Student: The target is Immunoglobulin domain-containing protein oig-4 from Caenorhabditis elegans.

Target sequence: RGGRRGGKGKGKSNLQFAQVAEFSLVQTVLSDNRSAQIITGSHFSQTYRLGYKLLIICKARGDPRPTIKWYKEGAEIQPKASIHYYEKPIENDTIWSKLEVDPATMGDQGVYACVANNPHGVMAKNFKAEYTY

Starting minibinder: ERERERERERERELREELIKLILKFIKKMGDDGEWAIQVNFKHSGGDGTLTATITITIRRERQRQ

All structures and binding outcomes here are computed predictions, not laboratory measurements.

The first mutant is Arg15Thr, in the binder's helix, where the arginine rests against the target's Pro119. What happens?

Tutor: It ranks lower, so the starting design remains the parent. Threonine only grazes the target's Asn117 and Val122, and the binder shifts. A short side chain probably lacks the reach needed here.

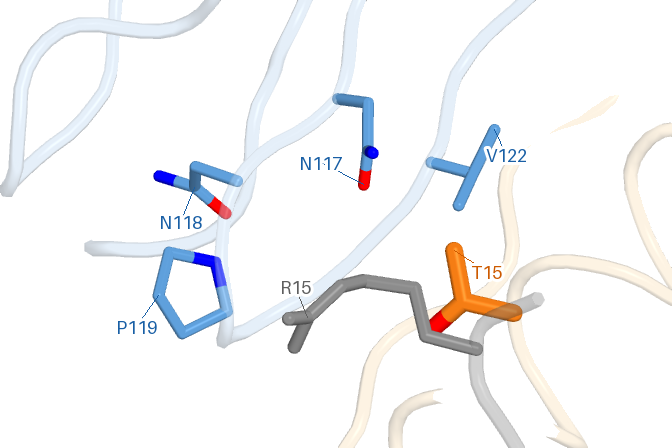
Arg15Thr beside target Asn117, Asn118, Pro119 and Val122, with the old side chain gray, the new one orange and target residues blue. Only one of the repeated predictions is pictured each time, with dashes for its possible hydrogen bonds; the text follows the consensus of the predictions, so the two can differ.

Student: What about Arg62His with Gln63His? Neither of these binder loop residues has a lasting contact with the target.

Tutor: The ranking hardly moves, and the parent stays. Neither histidine engages the target, which may be why.

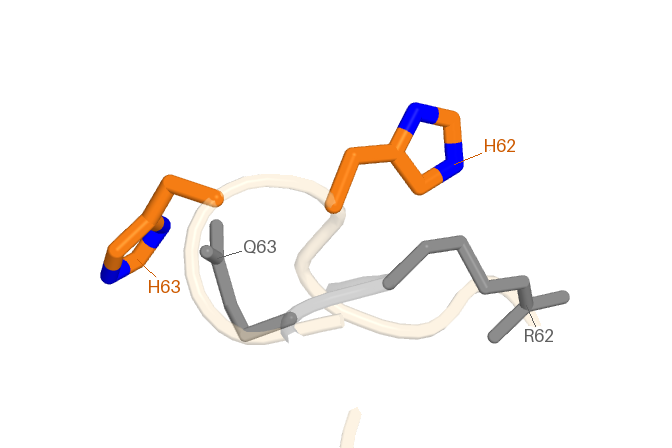
Arg62His and Gln63His, with no target residue close enough to draw.

Student: Ile37Trp comes with Arg64Tyr. In the binder's first strand, Ile37 pairs backbone to backbone with target Ala124, while Arg64 is in a loop with no regular partner.

Tutor: The modelled interaction is about as strong, so neither is kept. Trp37 retains the pairing and touches target Phe17, and Tyr64 hydrogen-bonds to target Glu22. Extra contacts need not improve a design.

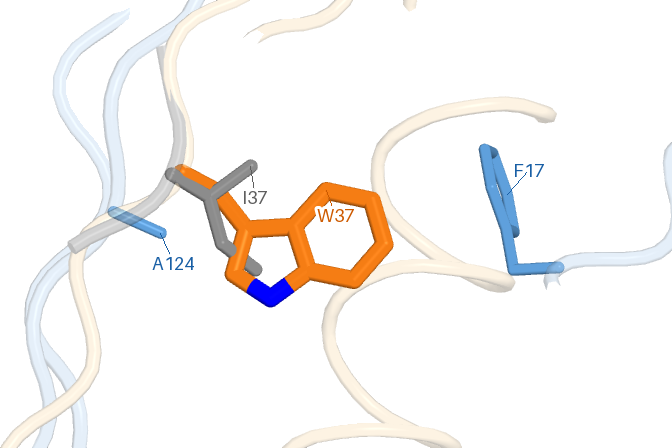
Ile37Trp with target Phe17 and Ala124.

Student: And Gln63His alone, at that unengaged loop position?

Tutor: It ranks about level with the parent, which stands. The binder settles differently, but His63 again finds no stable partner.

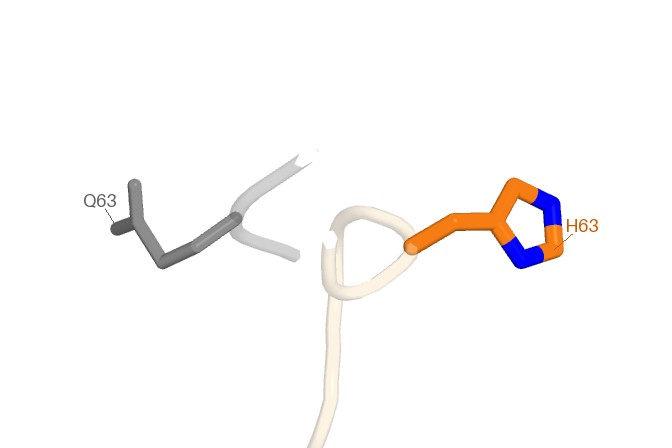
Gln63His, with no target residue within drawing distance.

Student: Gly30, late in the binder's helix, brushes target Val111 and Asn126. How does Gly30Phe fare?

Tutor: It is probably disfavored by the calculation, and is dropped. The ring makes no consistent contact, while binder Ile26 and Asp31 lose their packing against target Ala113 and Lys128, respectively. There may be too little room for it.

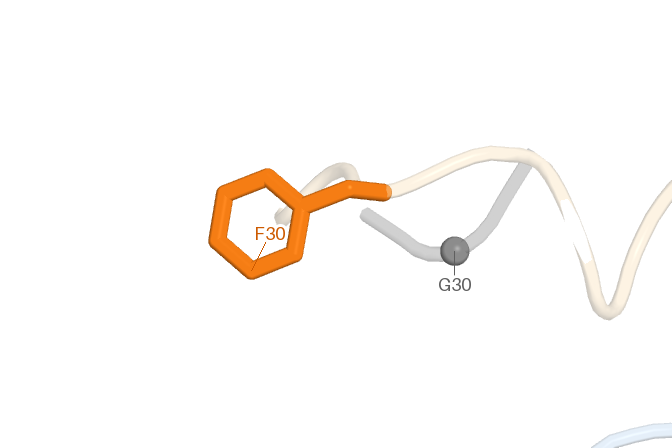
Gly30Phe, with no target residue near enough to show.

Student: Next is Ile22Ala with Val39Ile. The binder's helical Ile22 leans on target Val122, and its strand residue Val39 pairs with that valine's backbone.

Tutor: By the model, binding is about equally likely, so the parent is unchanged. Ala22 loses the contact, while Ile39 keeps the pairing, as backbone bonds need no particular side chain. The separate effects are unresolved.

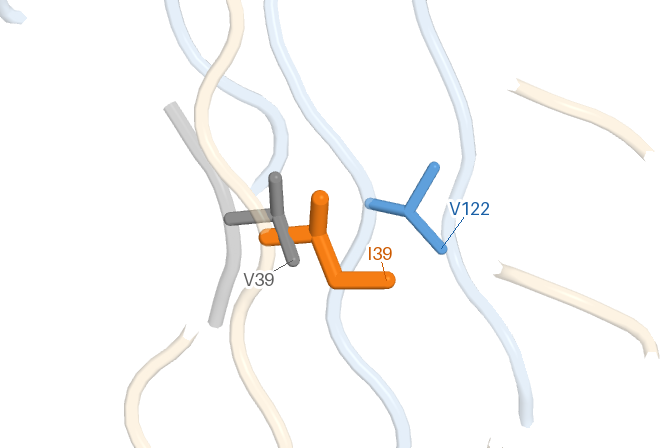
Val39Ile with target Val122.

Student: Trp35, in the binder's first strand, lies against target Ala124, Lys125 and Asn126, and its backbone hydrogen-bonds to Asn126. What does Trp35Gln do?

Tutor: The modelled interaction gets stronger, and this mutant becomes the parent. Gln35 gives up the packing on Ala124 and Lys125 but adds a backbone-to-backbone hydrogen bond with Asn126, extending the strand pairing. Binder Arg15 also gains contacts with target Asn117 and Asn118. The bulky indole may have kept the strands from closing together.

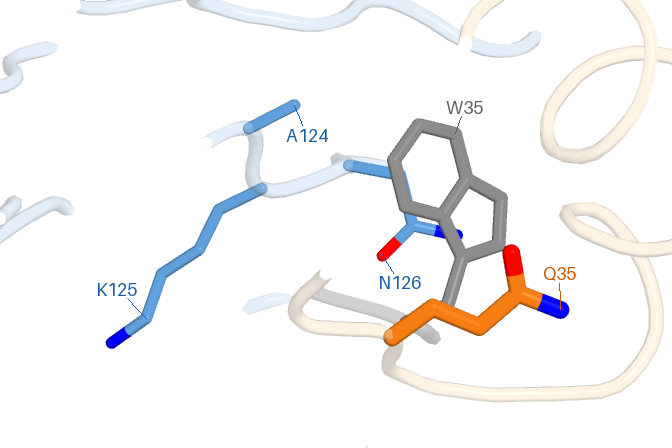
Trp35Gln with target Ala124, Lys125 and Asn126.

Student: What of Val39Ile with Phe41Tyr? These binder strand residues pair with target Val122 and His120, respectively, and Phe41 also sits against His120 and Gly121.

Tutor: The calculation has no real preference, so the Gln35 parent stays. Ile39 adds packing on Val122, and Tyr41 reproduces the phenylalanine's contacts. Both conservative changes preserve the pairing, which likely explains their tolerance.

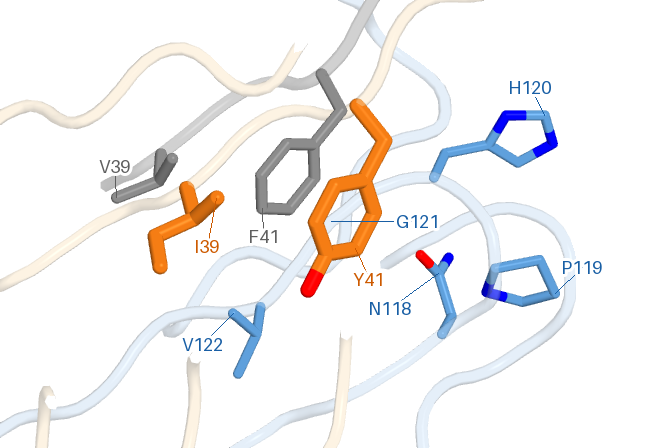
Val39Ile and Phe41Tyr with target Asn118 through Val122.

Student: Arg59, in the binder's second strand, has no persistent target contact. Does Arg59Thr matter?

Tutor: This mutant ranks lower and is discarded. Thr59 is equally unengaged, though the binder moves and its Gln35 stops packing against target Asn126. The contacts offer no clear explanation.

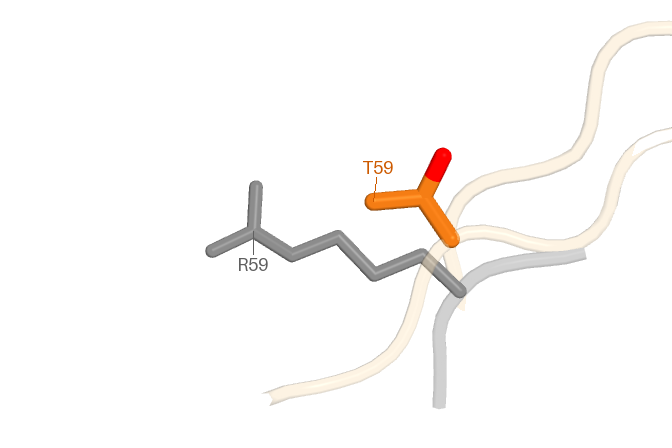
Arg59Thr, with no target residue close enough to appear.

Student: Ile22Leu and Lys28Tyr both alter the binder's helix. In this parent, Ile22 skims target Val122 and Ala124, and Lys28 just reaches target Ser13.

Tutor: The mutant is less likely to bind, by the model, so neither is carried forward. Leu22 rests on Val122, Tyr28 finds no partner, and binder Arg15 loses its hydrogen bond to target Asn117 and its packing on Asn118 and Pro119. That disturbance may be the cost, but neither substitution can be blamed individually.

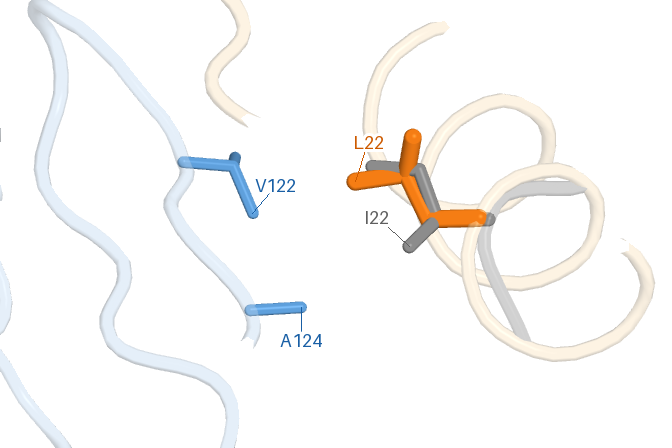
Ile22Leu with target Val122 and Ala124.

Student: Lys27, on the same helix, lies against target Glu73. How about Lys27His?

Tutor: The modelled interaction gets weaker, and lysine stays. His27 still touches Glu73 and even hydrogen-bonds to it, but binder Leu23 loses target Gly74, and binder Gly30 and Gln35 lose contacts with target Asn126. A flexible, positive side chain plausibly suits this acidic loop residue better than a shorter, mostly neutral ring.

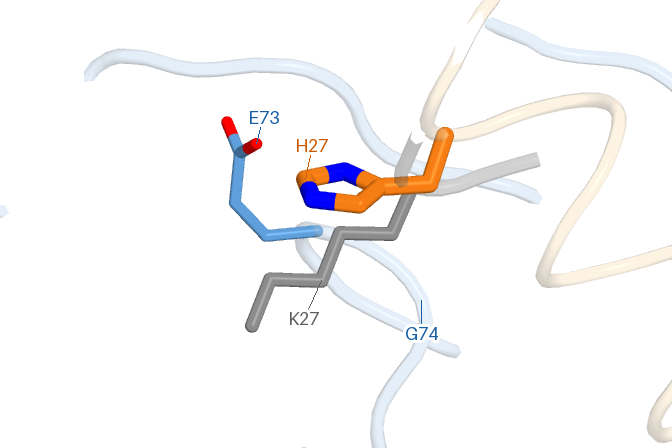
Lys27His with target Glu73 and Gly74.

Student: And Met29Asn, where the binder's helical methionine holds no regular target contact?

Tutor: The ranking is essentially unchanged, as is the parent. Asn29 also stays out of the interface, and gains and losses elsewhere may offset each other.

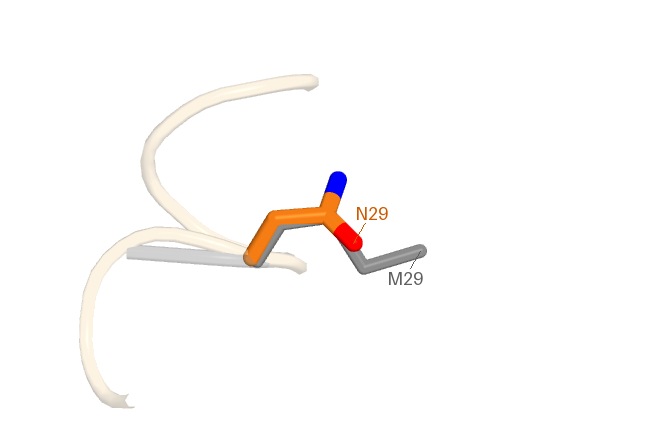
Met29Asn, with no target residue in drawing range.

Student: Binder Gln35 pairs with the backbone of target Asn126 and nestles against that residue. What follows from Gln35Val?

Tutor: It is favored by the calculation and becomes the parent. Val35 keeps the backbone hydrogen bonds without the packing, and the backbone of binder Asp31 gains a bond to target Lys128. Valine branches at its beta carbon, which favors strand geometry and may steady the pairing.

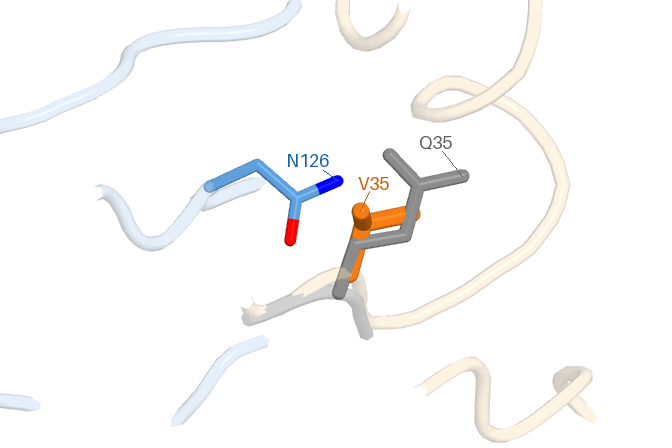
Gln35Val with target Asn126.

Student: Now take Val35Ile with Lys42His, both in that binder strand. Val35 bonds through its backbone to target Asn126, while Lys42 has no settled partner.

Tutor: This mutant ranks higher, and both substitutions pass into the parent. Ile35 makes the same bonds and His42 makes no lasting contact, so the contacts don't explain the gain. Isoleucine is also beta-branched, but either change could be responsible.

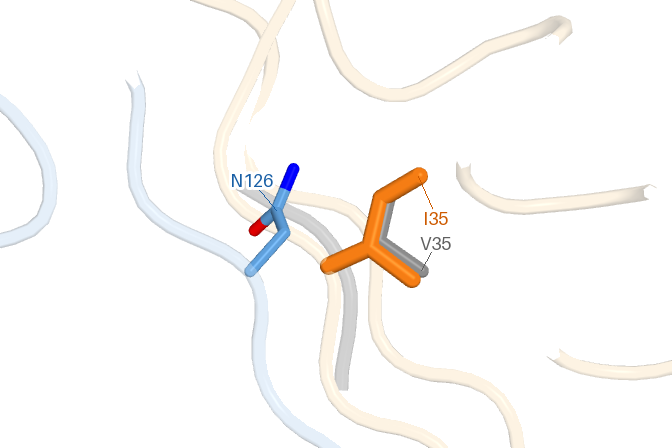
Val35Ile with target Asn126.

Student: What about Phe25Ile, at a binder helix position with no sustained target contact?

Tutor: Predicted binding stays about the same, and the parent is retained. Ile25 doesn't hold onto the target either, suggesting that the interface has little need of the ring.

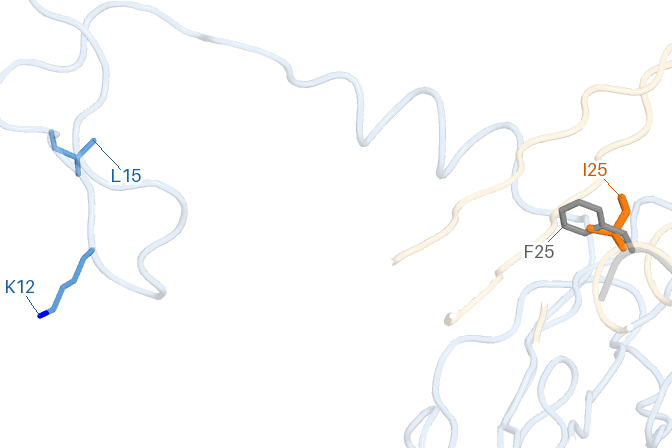
Phe25Ile with target Lys12 and Leu15.

Student: Which design is best overall?

Tutor: The one carrying Trp35Ile and Lys42His relative to the start. It ranks far higher than the starting design, and its interface is predicted with confidence.

Final sequence: ERERERERERERELREELIKLILKFIKKMGDDGEIAIQVNFHHSGGDGTLTATITITIRRERQRQ

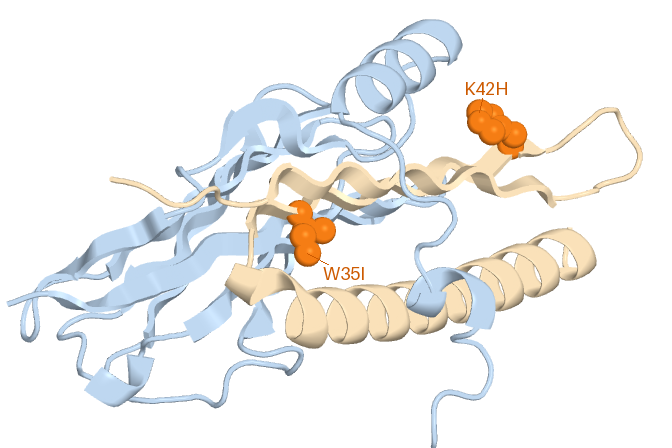
The final complex, with the target pale blue, the binder pale orange and side chains that differ from the start as orange spheres.

Student: So what does this target want from a binder?

Tutor: The predictions favor a binder strand whose positions 35, 37, 39 and 41 pair with the backbones of target Asn126, Ala124, Val122 and His120. Position 35 does best with a beta-branched side chain, valine or isoleucine. The others tolerate the hydrophobic or aromatic replacements tried, with a ring at 41 lying over target His120 and Gly121.

Alongside, the binder's helix sets hydrophobic Ile19, Leu23 and Ile26 against target Val122, Tyr71 and Ala113, and Asp31 forms a salt bridge with target Lys128, though none of these was varied. The calculation prefers a long arginine at 15, reaching target Asn117 through Pro119, lysine at 27 beside target Glu73, and probably glycine at 30.

It disfavors tryptophan at 35, threonine at 15, histidine at 27, Leu22 combined with Tyr28, and probably a large ring at 30. Threonine at 59 also ranks lower, so positions outside the interface are not automatically free to change.